The target is CutA1 divalent ion tolerance protein from Kribbella; the sequence shown may be one domain of it.

Target sequence: MARVKVEICVPDNHVAAILTALESAGAGQIGRYDRVTSFWQTGGTWRPMPGAEPFDGEIGTLMQGTEMRVESECEMSAVPQVLKAVRAAHPYEEPIIRFIPLYQPTDVEP

Starting design, a minibinder of 76 residues: GRLSPADRAALVAVRSAVAQAATPQNLLNLMKVAIDAGLEDEHDRALEEYLRRFPKKRPRLERVLERHRRAHRRRQ

Predicted starting complex, target first:
Amino acid sequence: MARVKVEICVPDNHVAAILTALESAGAGQIGRYDRVTSFWQTGGTWRPMPGAEPFDGEIGTLMQGTEMRVESECEMSAVPQVLKAVRAAHPYEEPIIRFIPLYQPTDVEP
Amino acid sequence: GRLSPADRAALVAVRSAVAQAATPQNLLNLMKVAIDAGLEDEHDRALEEYLRRFPKKRPRLERVLERHRRAHRRRQ
Repeated sequence: MARVKVEICVPDNHVAAILTALESAGAGQIGRYDRVTSFWQTGGTWRPMPGAEPFDGEIGTLMQGTEMRVESECEMSAVPQVLKAVRAAHPYEEPIIRFIPLYQPTDVEP
Repeated sequence: GRLSPADRAALVAVRSAVAQAATPQNLLNLMKVAIDAGLEDEHDRALEEYLRRFPKKRPRLERVLERHRRAHRRRQ
């Protein structure tokens, strides 16, 4: 079954909510381990445009700050649940949430 | 009523966030998910808590909730 990586950019004070959303939707299950995630701090920029309701920033101002990149993986079939749960827990109006197919050799026997 | 697996996962996530910290954003996210799931009592309780603790944030709350309700109506 196809696996995908999910990548999320999120403010650091919302990482815990994202981790809960991932686990609740079935992401992060790898073999006999669950809640498998990776996250690290990144820098980033954004500029809200007219009509936006930004969580952080001002219309027309180029903002700069730090965010957390959070990654996990799931079955392709779980993508709808993962997307909905992560979006629901995310503070941004237009969150960056990406699913990237993973190429993994299939080895059904050791 | 009957929650989809995606709605259930979202609800677990936002309830957990509020339990850890009842910030304005965590309460707002709970309100949005409660709207989607048709949980009117849970929405109302979160709204009351939000306005009690963060009355000056009412304008943003109202704009965000209205945008969310509009999007929700479009999906029905």

Every structure and every effect on binding below is computed, by a model that predicts the complex and judges its interface; nothing here is measured.

### Round 1: positions 17 and 26

Two mutations arrive together, A17E and N26F. The binder's Ala17 sits in its first helix and makes only slight contact with the target's own Ala17. The binder's Asn26, near the start of the second helix, lightly touches the target's His14. Can you order A17E with N26F without worrying about losing binding?

Result: No, predicted binding likely drops, and the working design stays as it was. The model finds no clear placement for either new side chain. One plausible reason is that Glu17 brings a negative charge to a small, nonpolar neighbour that cannot pair with it. Since the two mutations come together, neither can be blamed alone.

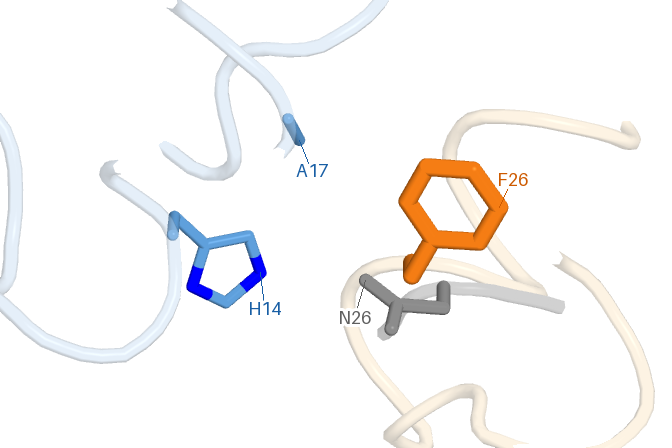
N26F in close-up, with the old side chain gray, the new one orange and the target's His14 and Ala17 blue. Dashes in these pictures mark polar contacts in a single prediction; a bond that most other predictions lack is treated as absent in the text.

### Round 2: position 10

A10M is a single mutation in the middle of the first helix. The binder's Ala10 lies lightly against the target's Lys84, Ala85 and Ala88, which share one helix. Could you say whether A10M is a favourable change for binding the target?

Result: Unfavourable, by the model's prediction, so Ala10 stays. Met10 has no reliably predicted position against the target. The likely problem is size: a long side chain replaces a very small one where the helices run close together.

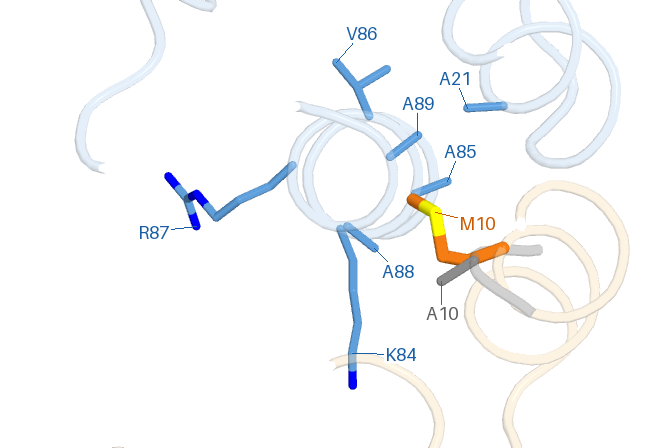
A10M in close-up, with target residues including Lys84, Ala85 and Ala88.

### Round 3: positions 16 and 26

Now S16D and N26L are made together. The binder's Ser16, in the first helix, packs against the target's Thr20. Asn26 still has only its light touch on the target's His14. Would you expect this pair to loosen the binder's hold on the target?

Result: Yes, the hold is predicted to loosen, and neither mutation is kept. No dependable contacts can be read for Asp16 or Leu26. Asp16 may be the poorer fit, since the target's Thr20 offers no charge to balance its own. That is only an inference, because this round does not separate the two.

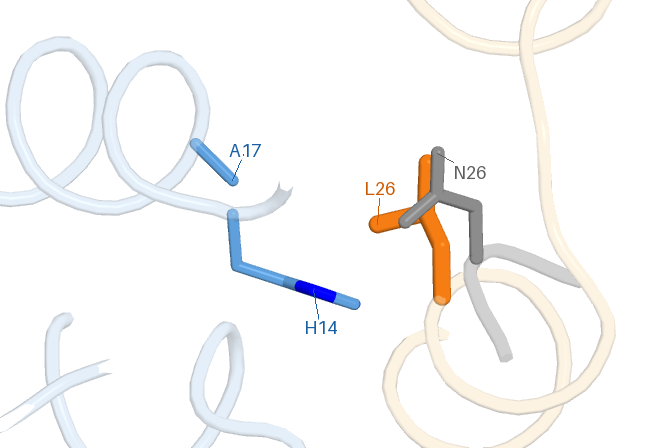
N26L in close-up, with the target's His14 and Ala17.

### Round 4: position 21

A21S falls in the loop joining the binder's first two helices. Ala21 has no lasting contact with the target. Does A21S leave binding unchanged?

Result: No, predicted binding goes up, and A21S is carried forward into the working design. Yet Ser21 does not contact the target either. The contacts therefore don't explain the gain; an indirect effect through the binder's own loop is possible, but nothing here shows it.

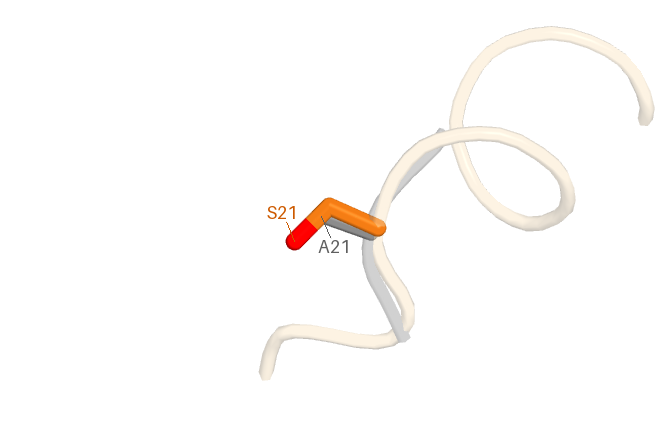
A21S in close-up; no target residue lies close enough to be drawn.

### Round 5: positions 10 and 60

The next pair is A10D and R60N. In the working design, the binder's Ala10 packs against the target's Lys84. Its Arg60, in the fourth helix, packs on the target's Glu53 and forms salt bridges with Glu53 and Glu93. True or false: A10D with R60N makes the binder a weaker binder of the target?

Result: True, it is predicted to become much weaker, and both mutations are dropped. Neither new side chain has a settled place in the model. Asn60 is uncharged, so losing Arg60's attraction to two acidic target residues is a likely cause. A10D's share remains unknown.

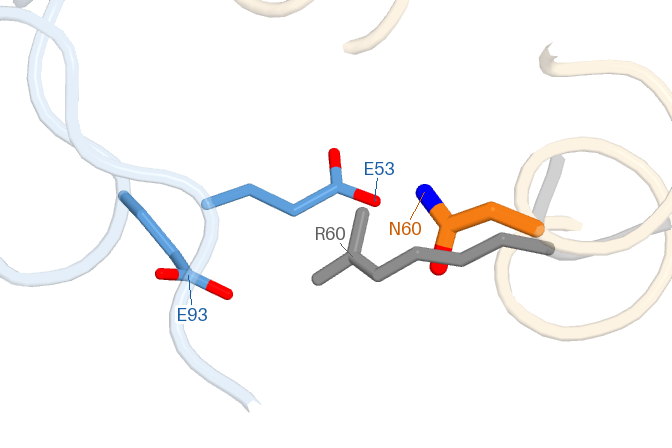
R60N in close-up, with the target's Glu53 and Glu93.

### Round 6: position 6

A6L changes a residue near the start of the first helix. The binder's Ala6 packs on the target's Gln81. Can you order A6L without worrying about losing binding?

Result: No, predicted binding likely drops, and Ala6 is retained. Leu6 actually reaches more of the target, packing on Pro80, Gln81 and Lys84. The listed contacts alone therefore don't explain the loss. Perhaps the extra bulk disturbs the fit around it, a reminder that more contact is not always better contact.

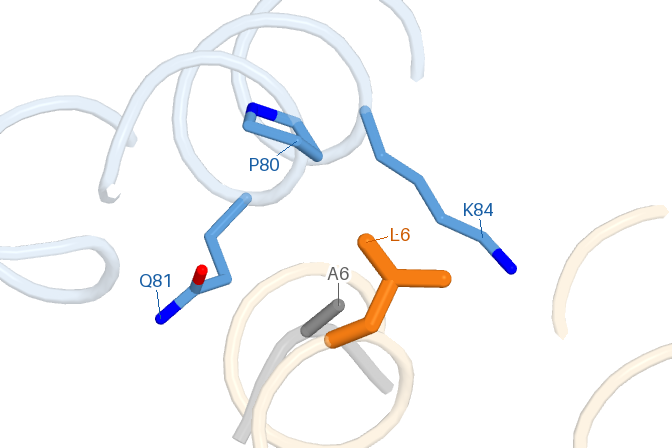
A6L in close-up, with the target's Pro80, Gln81 and Lys84.

### Round 7: positions 33 and 36

V33M and D36V both fall in the second helix. The binder's Val33 just brushes the target's Ala88, while its Asp36 forms a salt bridge with the target's Lys84. Could you say whether this pair is a favourable change for binding the target?

Result: Unfavourable, as predicted, and the working design does not change. Neither Met33 nor Val36 keeps a steady contact with the target. Valine has no charge with which to hold Lys84, so the lost salt bridge may contribute. V33M is changed at the same time, so the cause stays open.

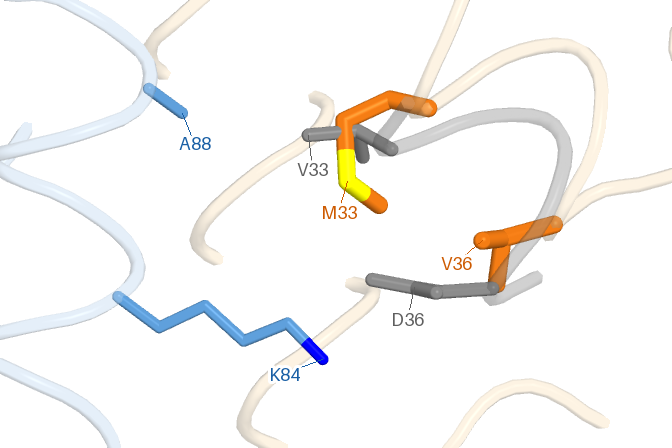
V33M and D36V in close-up, with the target's Lys84 and Ala88.

### Round 8: position 10

Position 10 returns, this time with A10I alone. The binder's Ala10 packs on the target's Lys84. Would you expect A10I to loosen this binder's hold on the target?

Result: Yes, the predicted hold loosens greatly, and Ala10 remains. Ile10 gets no clear placement. As with A10M, bulk is the likely trouble: isoleucine is nonpolar like alanine, but much larger and branched close to the backbone.

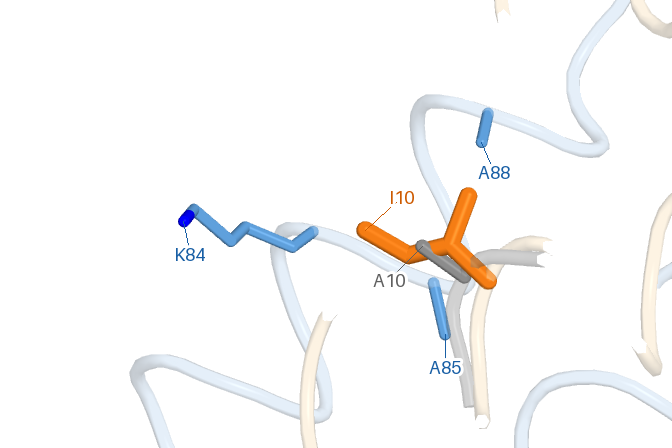
A10I in close-up, with the target's Lys84, Ala85 and Ala88.

### Round 9: position 6

A6R puts a long, positively charged side chain where the binder's small Ala6 packs on the target's Gln81. Does A6R leave binding unchanged?

Result: No, predicted binding goes down by a large margin, and A6R is not kept. The model gives Arg6 no trustworthy contacts. Arginine is far larger than alanine, and the target's positive Lys84 is close by, so crowding with some charge repulsion is a reasonable inference.

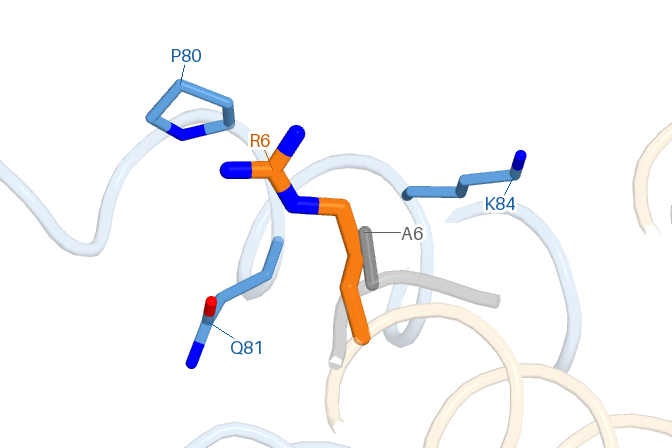
A6R in close-up, with the target's Pro80, Gln81 and Lys84.

### Round 10: positions 14 and 29

V14P and N29Y are made together. The binder's Val14, in the first helix, packs on the target's Ala88. Its Asn29, in the second helix, also packs on Ala88, and its side chain hydrogen-bonds to the backbone of the target's Arg87, Ala88 and His90. True or false: this pair makes the binder a weaker binder of the target?

Result: True, it is predicted to become much weaker, and neither mutation goes forward. The contacts of Pro14 and Tyr29 are left unresolved. Proline fits poorly inside a helix, so V14P may well disturb the surface that carries its neighbours. How much N29Y adds cannot be told.

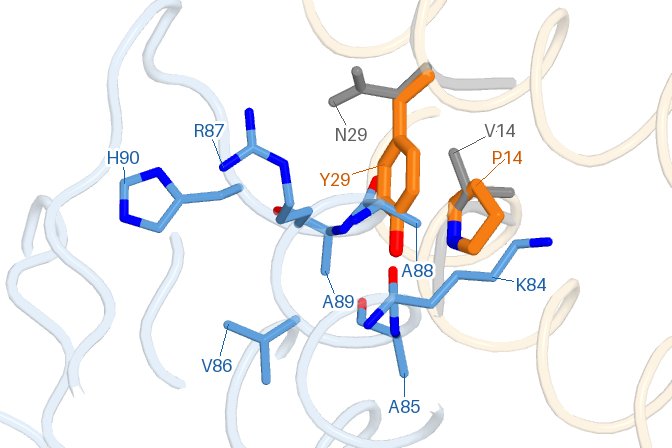
V14P and N29Y in close-up, with target residues including Arg87, Ala88 and His90.

### Round 11: positions 6 and 20

Here A6D is joined by Q20L, both in the first helix. The binder's Ala6 packs on the target's Gln81; its Gln20 grazes the target's Asn13, Ala16 and Ala17. Can you order A6D with Q20L without worrying about losing binding?

Result: No, predicted binding likely drops, so the working design is kept. Asp6 still packs on Gln81, and Leu20 now packs more firmly on the target's Ala17. These contacts do not explain the loss, and the round cannot say which mutation causes it.

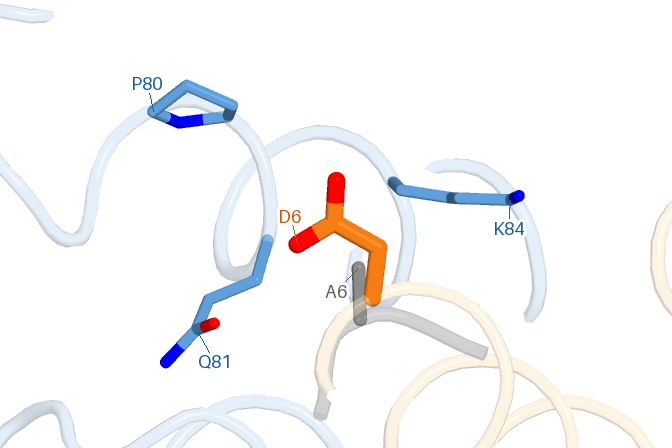
A6D in close-up, with the target's Pro80, Gln81 and Lys84.

### Round 12: positions 13 and 25

A13V and Q25W come as a pair. The binder's Ala13, in the first helix, packs between the target's Ala21 and Ala85. Its Gln25, at the start of the second helix, packs on the target's Pro91 and Tyr92. Could you say whether this pair is a favourable change for binding the target?

Result: Strongly unfavourable, the model predicts, and both old residues stay. Val13 and Trp25 lack any clear arrangement at the interface. Both are bulkier than what they replace, so crowding is a fair guess, but the round does not show at which position.

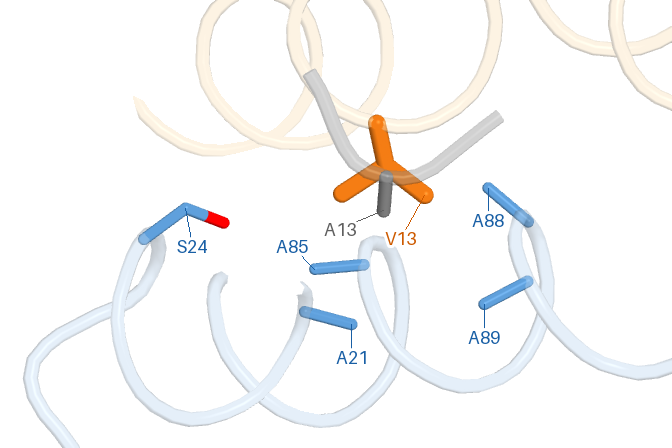
A13V in close-up, with target residues including Ala21, Ala85 and Ala88.

### Round 13: position 57

K57Y is a single mutation in the loop before the fourth helix. The binder's Lys57 forms a salt bridge with the target's Glu53. Would you expect K57Y to loosen this binder's hold on the target?

Result: Yes, the hold is predicted to loosen, and Lys57 is kept. Tyr57 holds no steady contact with the target. The simplest inference is electrostatic: tyrosine lacks the positive charge that pairs with Glu53.

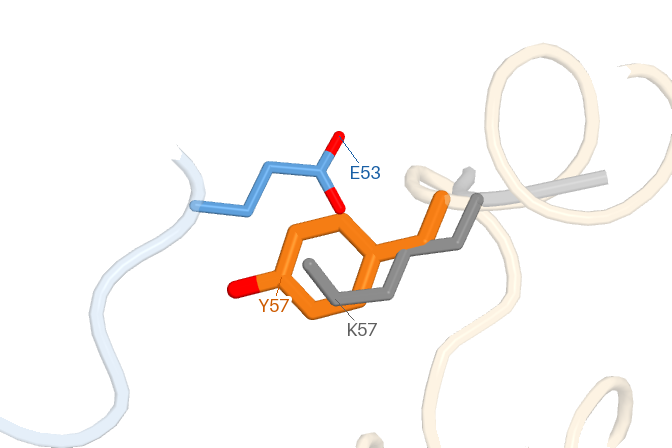
K57Y in close-up, with the target's Glu53.

### Round 14: positions 26 and 31

N26L is tried again, now beside M31S, in the second helix. In the working design, the binder's Asn26 hydrogen-bonds to the target's His14. Met31 makes no steady contact with the target. Does this pair leave binding unchanged?

Result: No, predicted binding goes up by a large margin, and both mutations join A21S in the working design. Leu26 now packs on the target's Ala89, His90 and Pro91, while Ser31 still has no target contact. Elsewhere, the binder's Arg63 gains a salt bridge with the target's Glu53, and Asp36 loses its own with Lys84. Nonpolar Leu26 probably suits Ala89 and Pro91, but M31S is not tested apart from it.

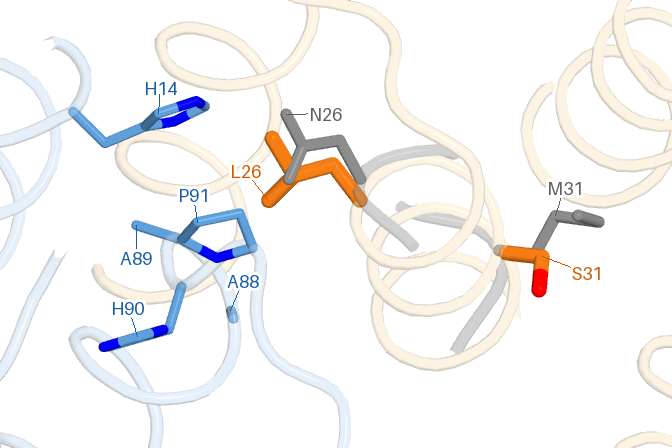
N26L and M31S in close-up, with target residues including His14, Ala89, His90 and Pro91.

### Round 15: positions 29 and 57

N29W and K57T are paired. The binder's Asn29 hydrogen-bonds to the backbone of the target's Arg87, Ala88 and His90 and packs on Ala88. Its Lys57 holds the target's Glu53 through a salt bridge. True or false: this pair makes the binder a weaker binder of the target?

Result: True, it is predicted to become much weaker, and the working design keeps Asn29 and Lys57. No firm contacts emerge for Trp29 or Thr57. Thr57 has no charge to offer Glu53, and that probably costs something; the part played by the much bulkier Trp29 is not isolated.

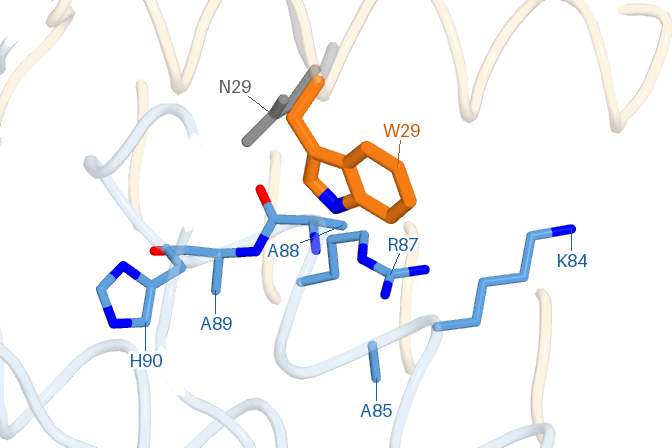
N29W in close-up, with target residues including Arg87, Ala88 and His90.

### Round 16: positions 14 and 25

V14M and Q25K are made together. The binder's Val14 packs on the target's Ala88, and its Gln25 packs on the target's Pro91, Tyr92 and Glu93. Can you order V14M with Q25K without worrying about losing binding?

Result: No, predicted binding likely drops, and steeply, so neither is kept. Met14 and Lys25 have no well-defined placement. Lys25 might have been expected to suit the negative Glu93, so charge gives no ready explanation. Longer Met14 may crowd Ala88, but the pair leaves this unsettled.

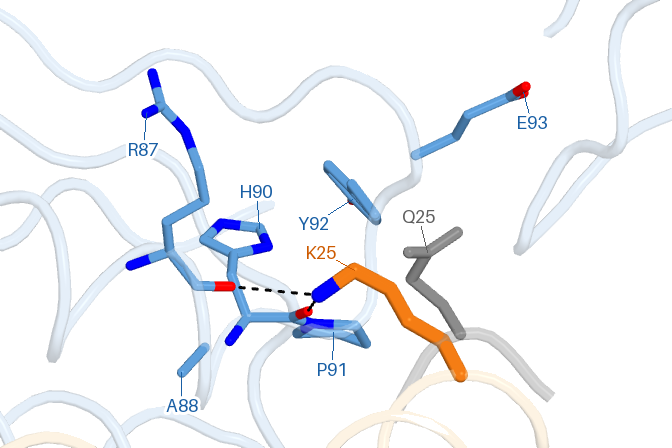
Q25K in close-up, with target residues including Pro91, Tyr92 and Glu93.

The best design overall is the one reached in round 14, carrying A21S, N26L and M31S. It is predicted to bind far better than the starting design.

Best design: GRLSPADRAALVAVRSAVAQSATPQLLLNLSKVAIDAGLEDEHDRALEEYLRRFPKKRPRLERVLERHRRAHRRRQ

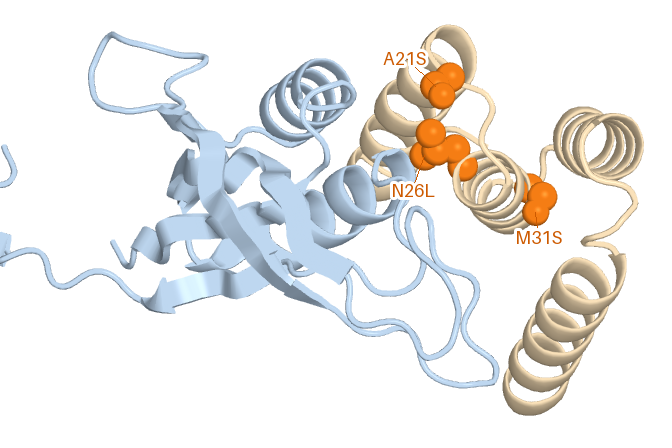
The whole complex of the best design, target pale blue and binder pale orange, with the side chains that differ from the start shown as orange spheres.

### What this target wants from a binder

The predictions favor a slim first helix against the target's helices. Alanine serves best at position 10, where Met and Ile each lose alone, and at position 6, where Leu and Arg do the same. Ala13 and Val14 also pack on small target alanines; their replacements fail only in pairs, so keeping them is the cautious choice. Asp7 forms a salt bridge with the target's Lys84, though no round tests it.

On the second helix, the predictions favor Asn29, whose side chain hydrogen-bonds to the target's backbone, and Gln25, which packs on Pro91, Tyr92 and Glu93. Large replacements at both lose, always with a partner mutation. A nonpolar Leu26 looks promising beside Ala89 and Pro91, but it loses alongside S16D and wins alongside M31S, so its own worth is unproven.

Around the target's acidic Glu53 and Glu93, positive side chains are favored: Lys57, Arg60 and Arg63. The evidence is clearest for Lys57, where Tyr loses alone. By contrast, Asp36's salt bridge with Lys84 seems dispensable, since the best design lacks it.

Avoid bulk where the helices meet closely, avoid proline within the first helix, and avoid removing positive charge near Glu53. And as A21S shows, a predicted gain can come from a residue that never touches the target.